Designing a minibinder against an Enterococcus PbsX family regulator

The target is a PbsX family transcriptional regulator from Enterococcus, possibly a single domain of it.

Target sequence: MAKSTFELVSWEEELLADIPTEQPVAKASAWYKALQEITGSFKADYLLHYSQYNQENPHLSEATYLGYLFFEGVLKGRKGTFVLEERGTFEKGLPHNELVIKENTGTEELSGIQGTGKYFLDGDNLVIEIDYGIEK

The site spans several beta strands, a helical segment and nearby loops. The binder is a miniprotein of 71 residues.

Starting binder sequence: GKIELDVKGTGVGFLKAVEFFIRRALKAARETDDEDEIDDYMQQIREKFAQFPPNHQKFYYEFVEEQRRKQ

Computed backbone of the complex, before any changes:
């Protein structure tokens, strides 16, 4: 298990063209930085579907989303890269997500990495937790 | 210093990113006694809001006030 702060560095979101205005689809690019037991960057691309898109009170918006995150950095002393798949929702202003490390995506000292993770708000900061193993 | 969070768009993920920006700016302002730094963090918040439609700006000003009351 590795745990770290998970700081959002950039978020760019666009509604997809020619979609219903009541339940739009959006694409997003994001970049997160981790600074503790996980040190490095997560660059992510998402597709989001809004089951409720509220322009008057954005907190009332609800969505599901899918994405892939590319990690580059150091995980508990192991340098390398790997890919995670993310599935999640936004409900009542709170994200609920699950991360899965994609098999055969680990490089260098992270070759053979597999596992799962999640991120969540802890006080004022996002925190990420990754439960991983290294297979030969 | 400058809050490092670049946010574009109008979706719900964008809204959460803006709220994180506000939380970080207010946290940084709480952690200093330097009035010039406090003013700079508050200005960064105002500049971020200027990118939004007026009705969204009102909502975020209300969110800022709510976060300040939680201190």

Nothing here has been tested at the bench: all structures and effects on binding are computed. Each candidate is made from the template, the best design so far, which is initially the starting sequence.

1. The starting binder has no reliable placement on the target, so its loop residue Leu5 has no assignable partners. What happens on changing Leu5 to Ile? Result: The candidate is disfavored by the calculation. Its placement is also uncertain, so contacts cannot explain the decline.

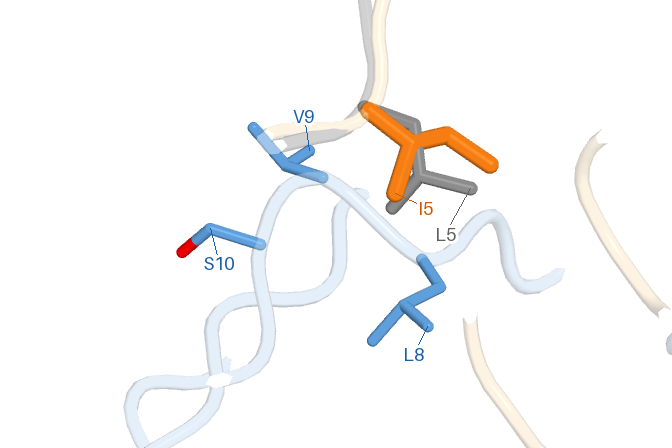
Binder Leu5 to Ile, with the old side chain gray, the new one orange, and target Leu8, Val9 and Ser10 blue. These views use one predicted model apiece and draw its polar contacts as dashes; the text follows the consensus of the predictions, so the two can differ.

2. Binder Lys8, in the strand, likewise has no defined partners. How does Lys8 to Glu fare together with Leu5 to Asp? Result: The calculation disfavors the pair, and no dependable complex emerges. Added negative charge may suit this acidic target poorly, but neither substitution can be blamed alone.

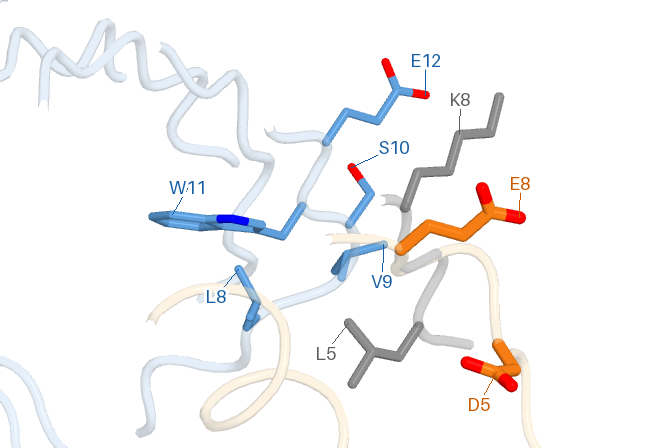
Binder Leu5 to Asp and Lys8 to Glu, with target Leu8 through Glu12.

3. Leu15 lies in the binder's first helix, its contacts undetermined. Does the polar substitution Leu15 to Gln matter? Result: The calculation is indifferent. With the binder still unplaced, this says little about the position.

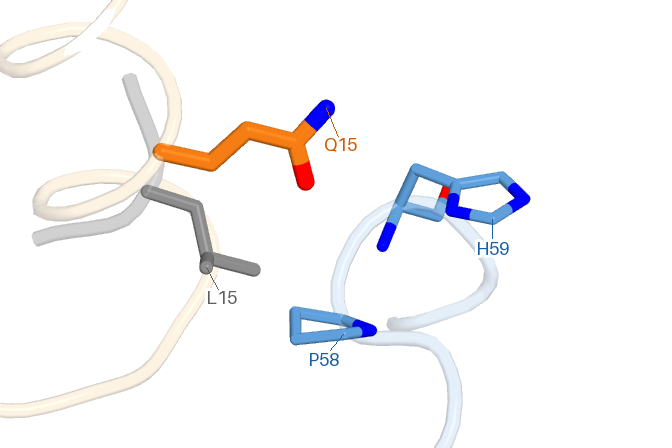
Binder Leu15 to Gln, with target Pro58 and His59.

4. Ala17, in the same helix, also lacks assignable contacts. What comes of enlarging Ala17 to Ile? Result: This candidate is disfavored, and its placement stays unresolved. A bulky, beta-branched residue may fit the helix less well than alanine.

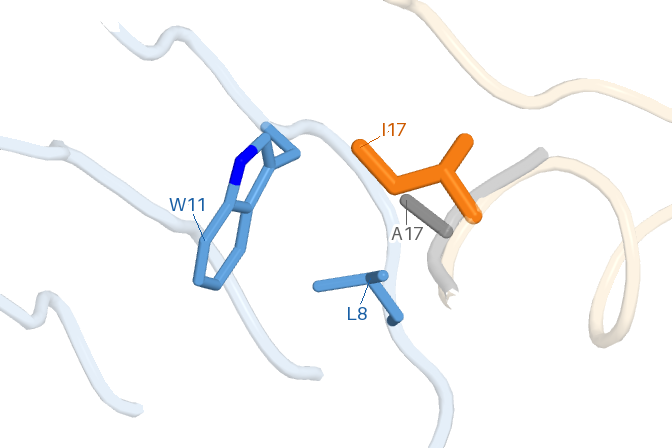
Binder Ala17 to Ile, with target Leu8 and Trp11.

5. Phe59 sits in the binder's third helix, with no established partners. How does changing Phe59 to His compare? Result: It comes out about level with the template. The smaller, more polar ring leaves the binding geometry uncertain.

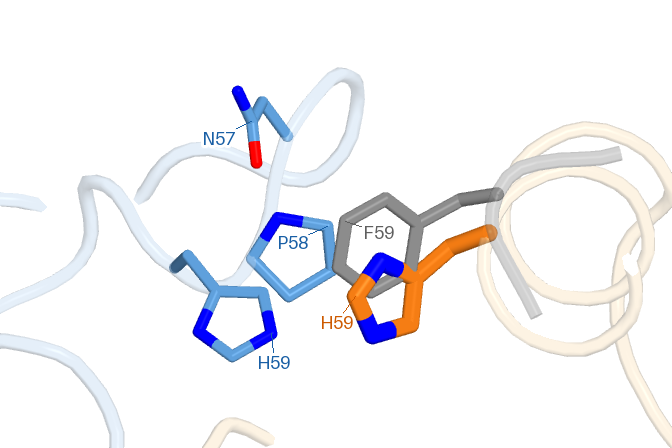
Binder Phe59 to His, with target Asn57, Pro58 and His59.

6. Lys16 puts a positive charge on the binder's first helix, again without defined contacts. What follows from changing Lys16 to Phe? Result: The substitution is favored by the calculation, and this candidate becomes the template. The binder now has a credible placement, with Phe16 against target Leu8, Trp11, Phe90 and Pro95. This nonpolar patch probably accepts a hydrophobic side chain more readily than a charge, which is costly to bury.

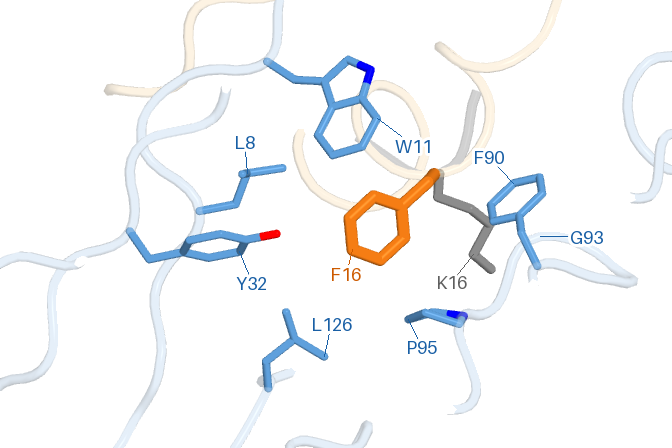
Binder Lys16 to Phe, with target residues including Leu8, Trp11, Phe90 and Pro95.

7. Asp6, in the binder's strand, makes backbone hydrogen bonds with target Val9 and Trp11 and rests against Ser10. What does changing Asp6 to Thr do? Result: Neither version is preferred. Thr6 keeps those contacts, as expected when strands pair through their backbones. Elsewhere, binder Phe20 shifts from target Leu121 to Glu7 and Leu8, binder Thr10 loses its backbone bond to target Glu13, and binder Arg23 loses its salt bridge to target Asp124.

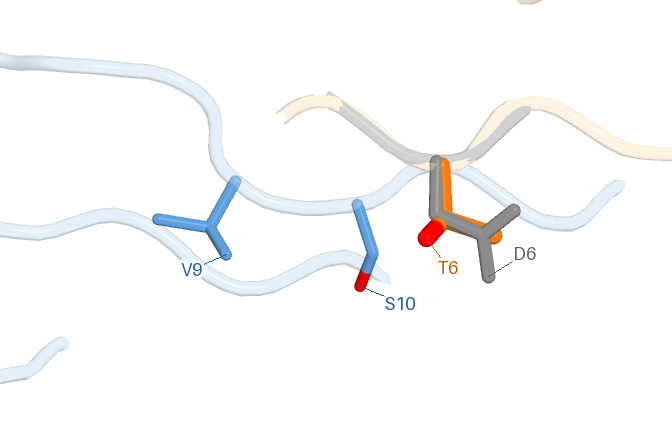
Binder Asp6 to Thr, with target Val9 and Ser10.

8. In this template, binder Phe59 lies against target Asn57 and Pro58. How is Phe59 to Gln received? Result: The calculation rates the two about equally. Glutamine reaches the same residues, suggesting that the contact needs no aromatic ring.

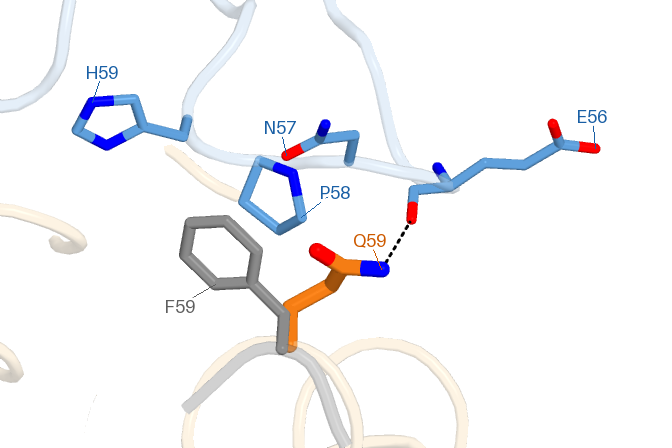
Binder Phe59 to Gln, with target Glu56 through His59.

9. Binder Leu15 now touches target Pro58, His59 and Gly93. What is the effect of Leu15 to Tyr? Result: The outcome is neutral. Tyr15 retains only Pro58, and binder Phe14 and Phe16 lose touch with target Trp11. Binder Val12 leaves target Gln55 but gains a backbone hydrogen bond to Tyr50. The larger ring seems to rearrange the interface without net benefit.

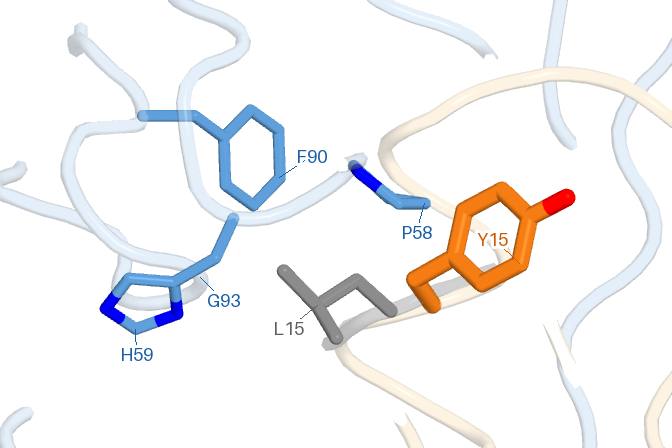
Binder Leu15 to Tyr, with target Pro58, His59, Phe90 and Gly93.

10. Binder Phe16 meets target Leu8, Trp11, Phe90 and Pro95. How does Phe16 to Met fare? Result: The candidate roughly ties with the template, so Phe16 stays. Methionine holds steady contact only with Phe90, which suggests that nonpolar character matters more here than the ring's broad reach.

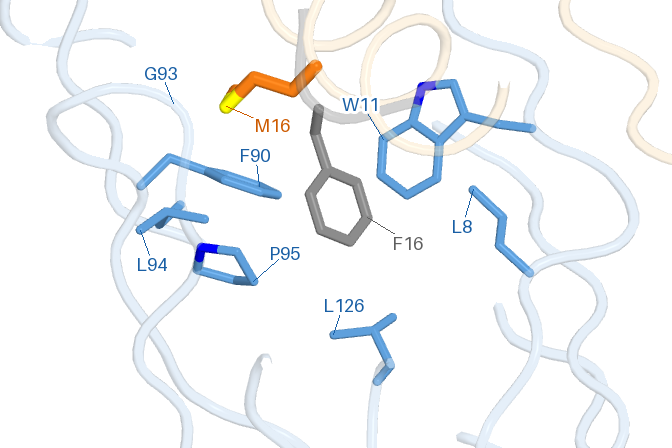
Binder Phe16 to Met, with target residues including Leu8, Trp11, Phe90 and Pro95.

11. Val12, early in the binder's first helix, leans on target Tyr53 and Gln55. What happens with Val12 to Asn? Result: The calculation shows no clear preference. Asn12 hydrogen-bonds through its backbone to target Glu13 and Tyr50, bonds to Ser61, and lies against Tyr50, Tyr53, Pro58 and Ser61. The cost of stripping water from the amide may cancel these gains.

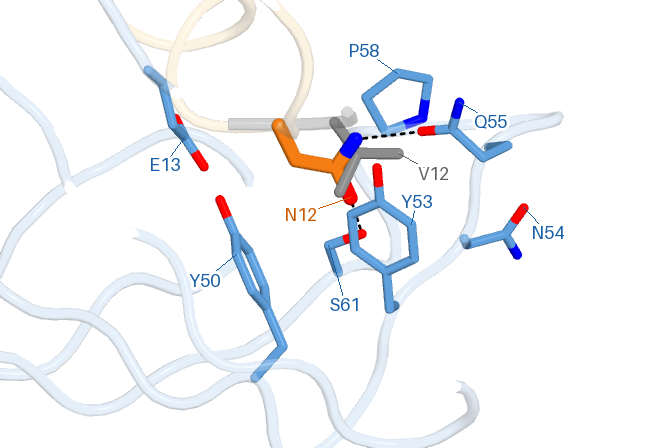
Binder Val12 to Asn, with target residues including Glu13, Tyr50, Tyr53 and Ser61.

12. Binder Phe59 still rests on target Asn57 and Pro58. What does introducing a charge with Phe59 to Arg do? Result: The standing is essentially unchanged. Arginine keeps Asn57, gives up Pro58 and hydrogen-bonds to the backbone of target Glu56, apparently an even trade.

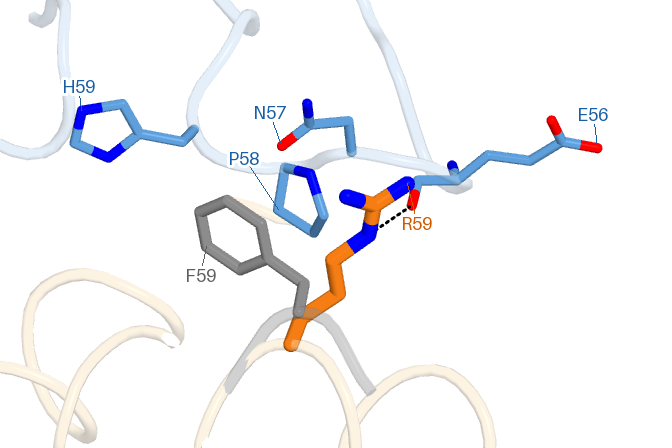
Binder Phe59 to Arg, with target Glu56 through His59.

13. Starting from the same contacts with target Asn57 and Pro58, how does binder Phe59 to Ile compare? Result: The calculation favors it, and Ile59 joins the template. It touches only Asn57, while binder Phe20 moves from target Leu121 to Glu7 and Leu8. Since histidine, glutamine and arginine bring no gain, a compact aliphatic group may seat the helix better, though the contacts alone do not explain the preference.

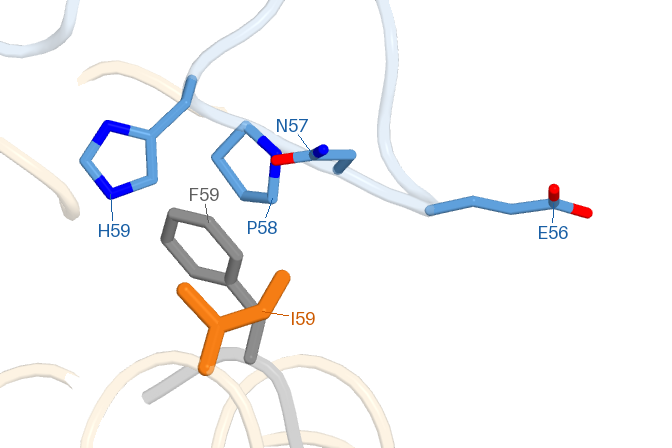
Binder Phe59 to Ile, with target Glu56 through His59.

14. With Ile59 in place, binder Asp6 still pairs with the backbone of target Val9 and Trp11. What does Asp6 to Thr do in this setting? Result: Again the calculation is indifferent, and Asp6 stays. Threonine preserves the pairing and adds contact with target Ser10, so the backbone appears to do the main work.

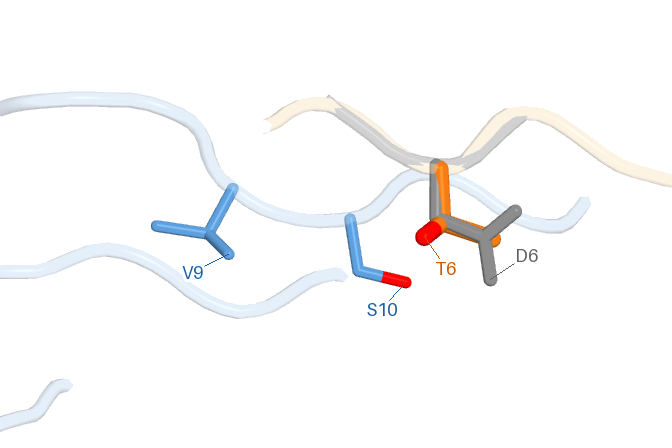
Binder Asp6 to Thr, with target Val9 and Ser10.

15. Phe14, in the binder's first helix, presses against target Trp11 and Glu13. What comes of changing Phe14 to Ala? Result: This candidate is strongly favored by the calculation and becomes the template. Ala14 only grazes those residues, but its surroundings adjust. Binder Glu4 meets target Val9, binder Thr10 hydrogen-bonds to target Gln55, and the backbone of binder Val12 bonds to target Tyr50. Binder Leu5 and Val12 leave target Leu8 and Tyr53, respectively, and Thr10 loses its backbone bond to target Glu13. The ring probably crowds the target strand, so removing it may let the binder settle.

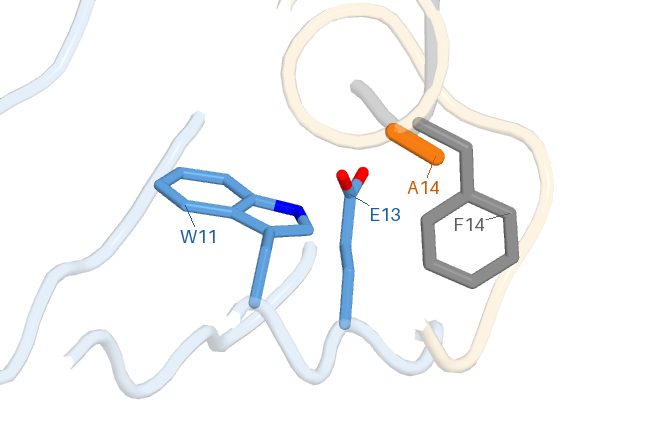
Binder Phe14 to Ala, with target Trp11 and Glu13.

16. Binder Phe20, in the first helix, now contacts target Glu7, Leu121 and Leu126, while binder Phe49, in the second, has no lasting target contact. How do Phe20 to Leu and Phe49 to Ile fare together? Result: The pair is favored, and both are carried forward. Leu20 nestles against target Leu8 and Leu126, and Ile49 stays off the interface. Binder Thr10 loses its bond to target Gln55, and binder Phe16 parts from target Leu8 and Leu121. Leucine may fit this aliphatic surface better, or Ile49 may help the binder's own fold; their effects cannot be separated.

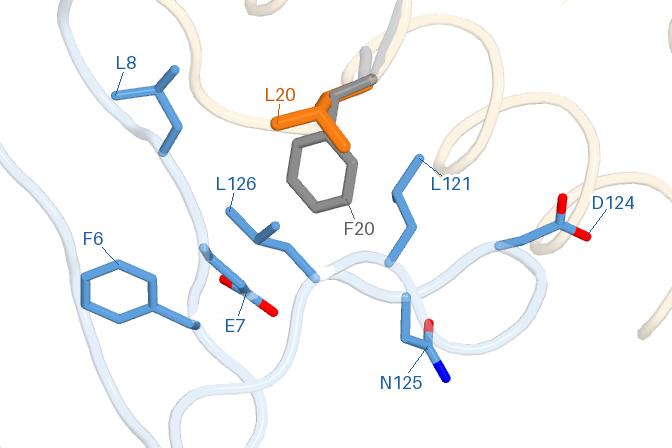
Binder Phe20 to Leu, with target residues including Glu7, Leu8, Leu121 and Leu126.

17. Gln71, in the binder's terminal loop, has no persistent partner on the target. Does changing Gln71 to Phe matter? Result: It makes no appreciable difference. Phenylalanine finds no steady partner either, presumably because this end lies outside the interface.

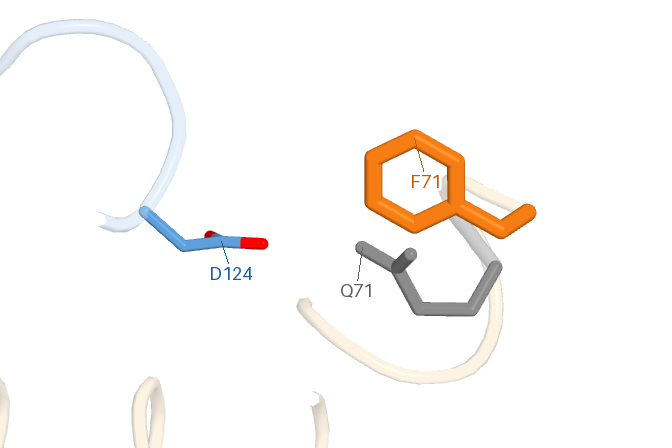
Binder Gln71 to Phe, with target Asp124.

18. Binder Ala14 lightly brushes target Trp11 and Glu13. What follows from changing Ala14 to Leu? Result: Leucine is disfavored by the calculation, so alanine stays. Leu14 rests on Trp11, and the backbone bond between binder Thr10 and target Glu13 returns. Both features also accompany Phe14, supporting the inference that bulk here holds the binder in a less favorable position.

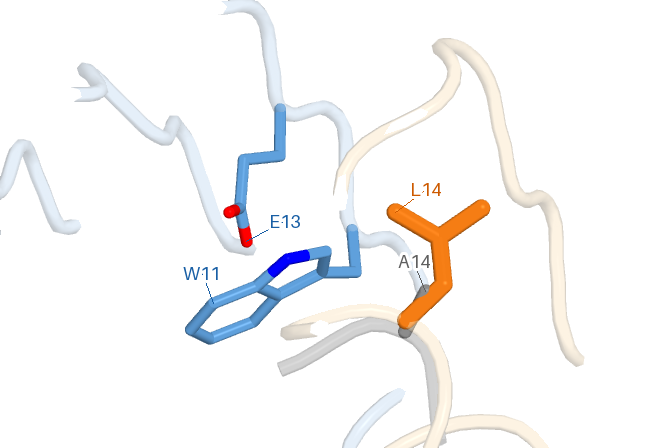
Binder Ala14 to Leu, with target Trp11 and Glu13.

The best design overall is candidate 16, which carries Phe14 to Ala, Lys16 to Phe, Phe20 to Leu, Phe49 to Ile and Phe59 to Ile. The calculation strongly favors it over the start, and its interface is predicted with confidence.

Final binder sequence: GKIELDVKGTGVGALFAVELFIRRALKAARETDDEDEIDDYMQQIREKIAQFPPNHQKIYYEFVEEQRRKQ

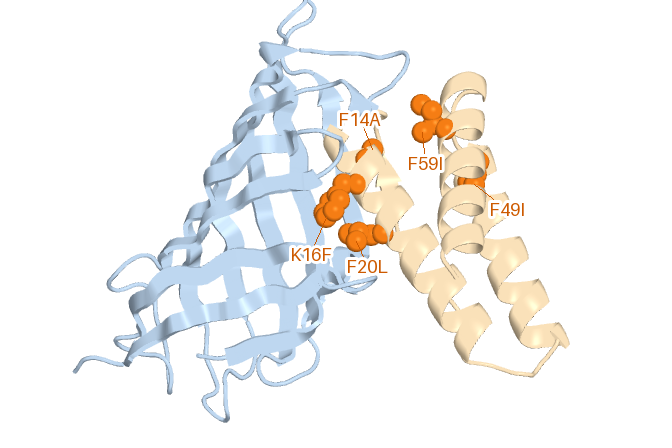
The final complex, with the target pale blue, the binder pale orange and side chains that differ from the start as orange spheres.

The predictions favor a binder that pairs a strand with the target's sheet and lays a largely nonpolar helix face beside it. Binder Asp6 and Lys8 supply backbone bonds to target Val9, Trp11 and Glu13, and threonine serves about as well at position 6. On the helix, position 14 does best with a small residue, alanine. Position 16 calls for a hydrophobic one, phenylalanine or methionine, against target Phe90. Binder Ala17 and Leu20 cover target Leu8, although Leu20 is supported only jointly with Ile49. Binder Val12 and Leu15 meet target Tyr50 and Pro58, respectively, and tolerate the alternatives tried. In the third helix, isoleucine is preferred at position 59, beside target Asn57.

Polar contacts surround this core in the model, though no substitution tests them. Binder Glu4 forms a salt bridge with target Lys33, as do binder Arg23 and Arg30 with target Asp124. Binder Glu19 hydrogen-bonds to target His59, and binder Asn55 and His56 bond to the backbone of target Glu56 and Gln55.

The predictions argue against bulk at binder position 14 and lysine at 16. More tentatively, because those candidates lack a reliable placement, they also disfavor isoleucine at 5 or 17 and acidic residues at 5 and 8 together.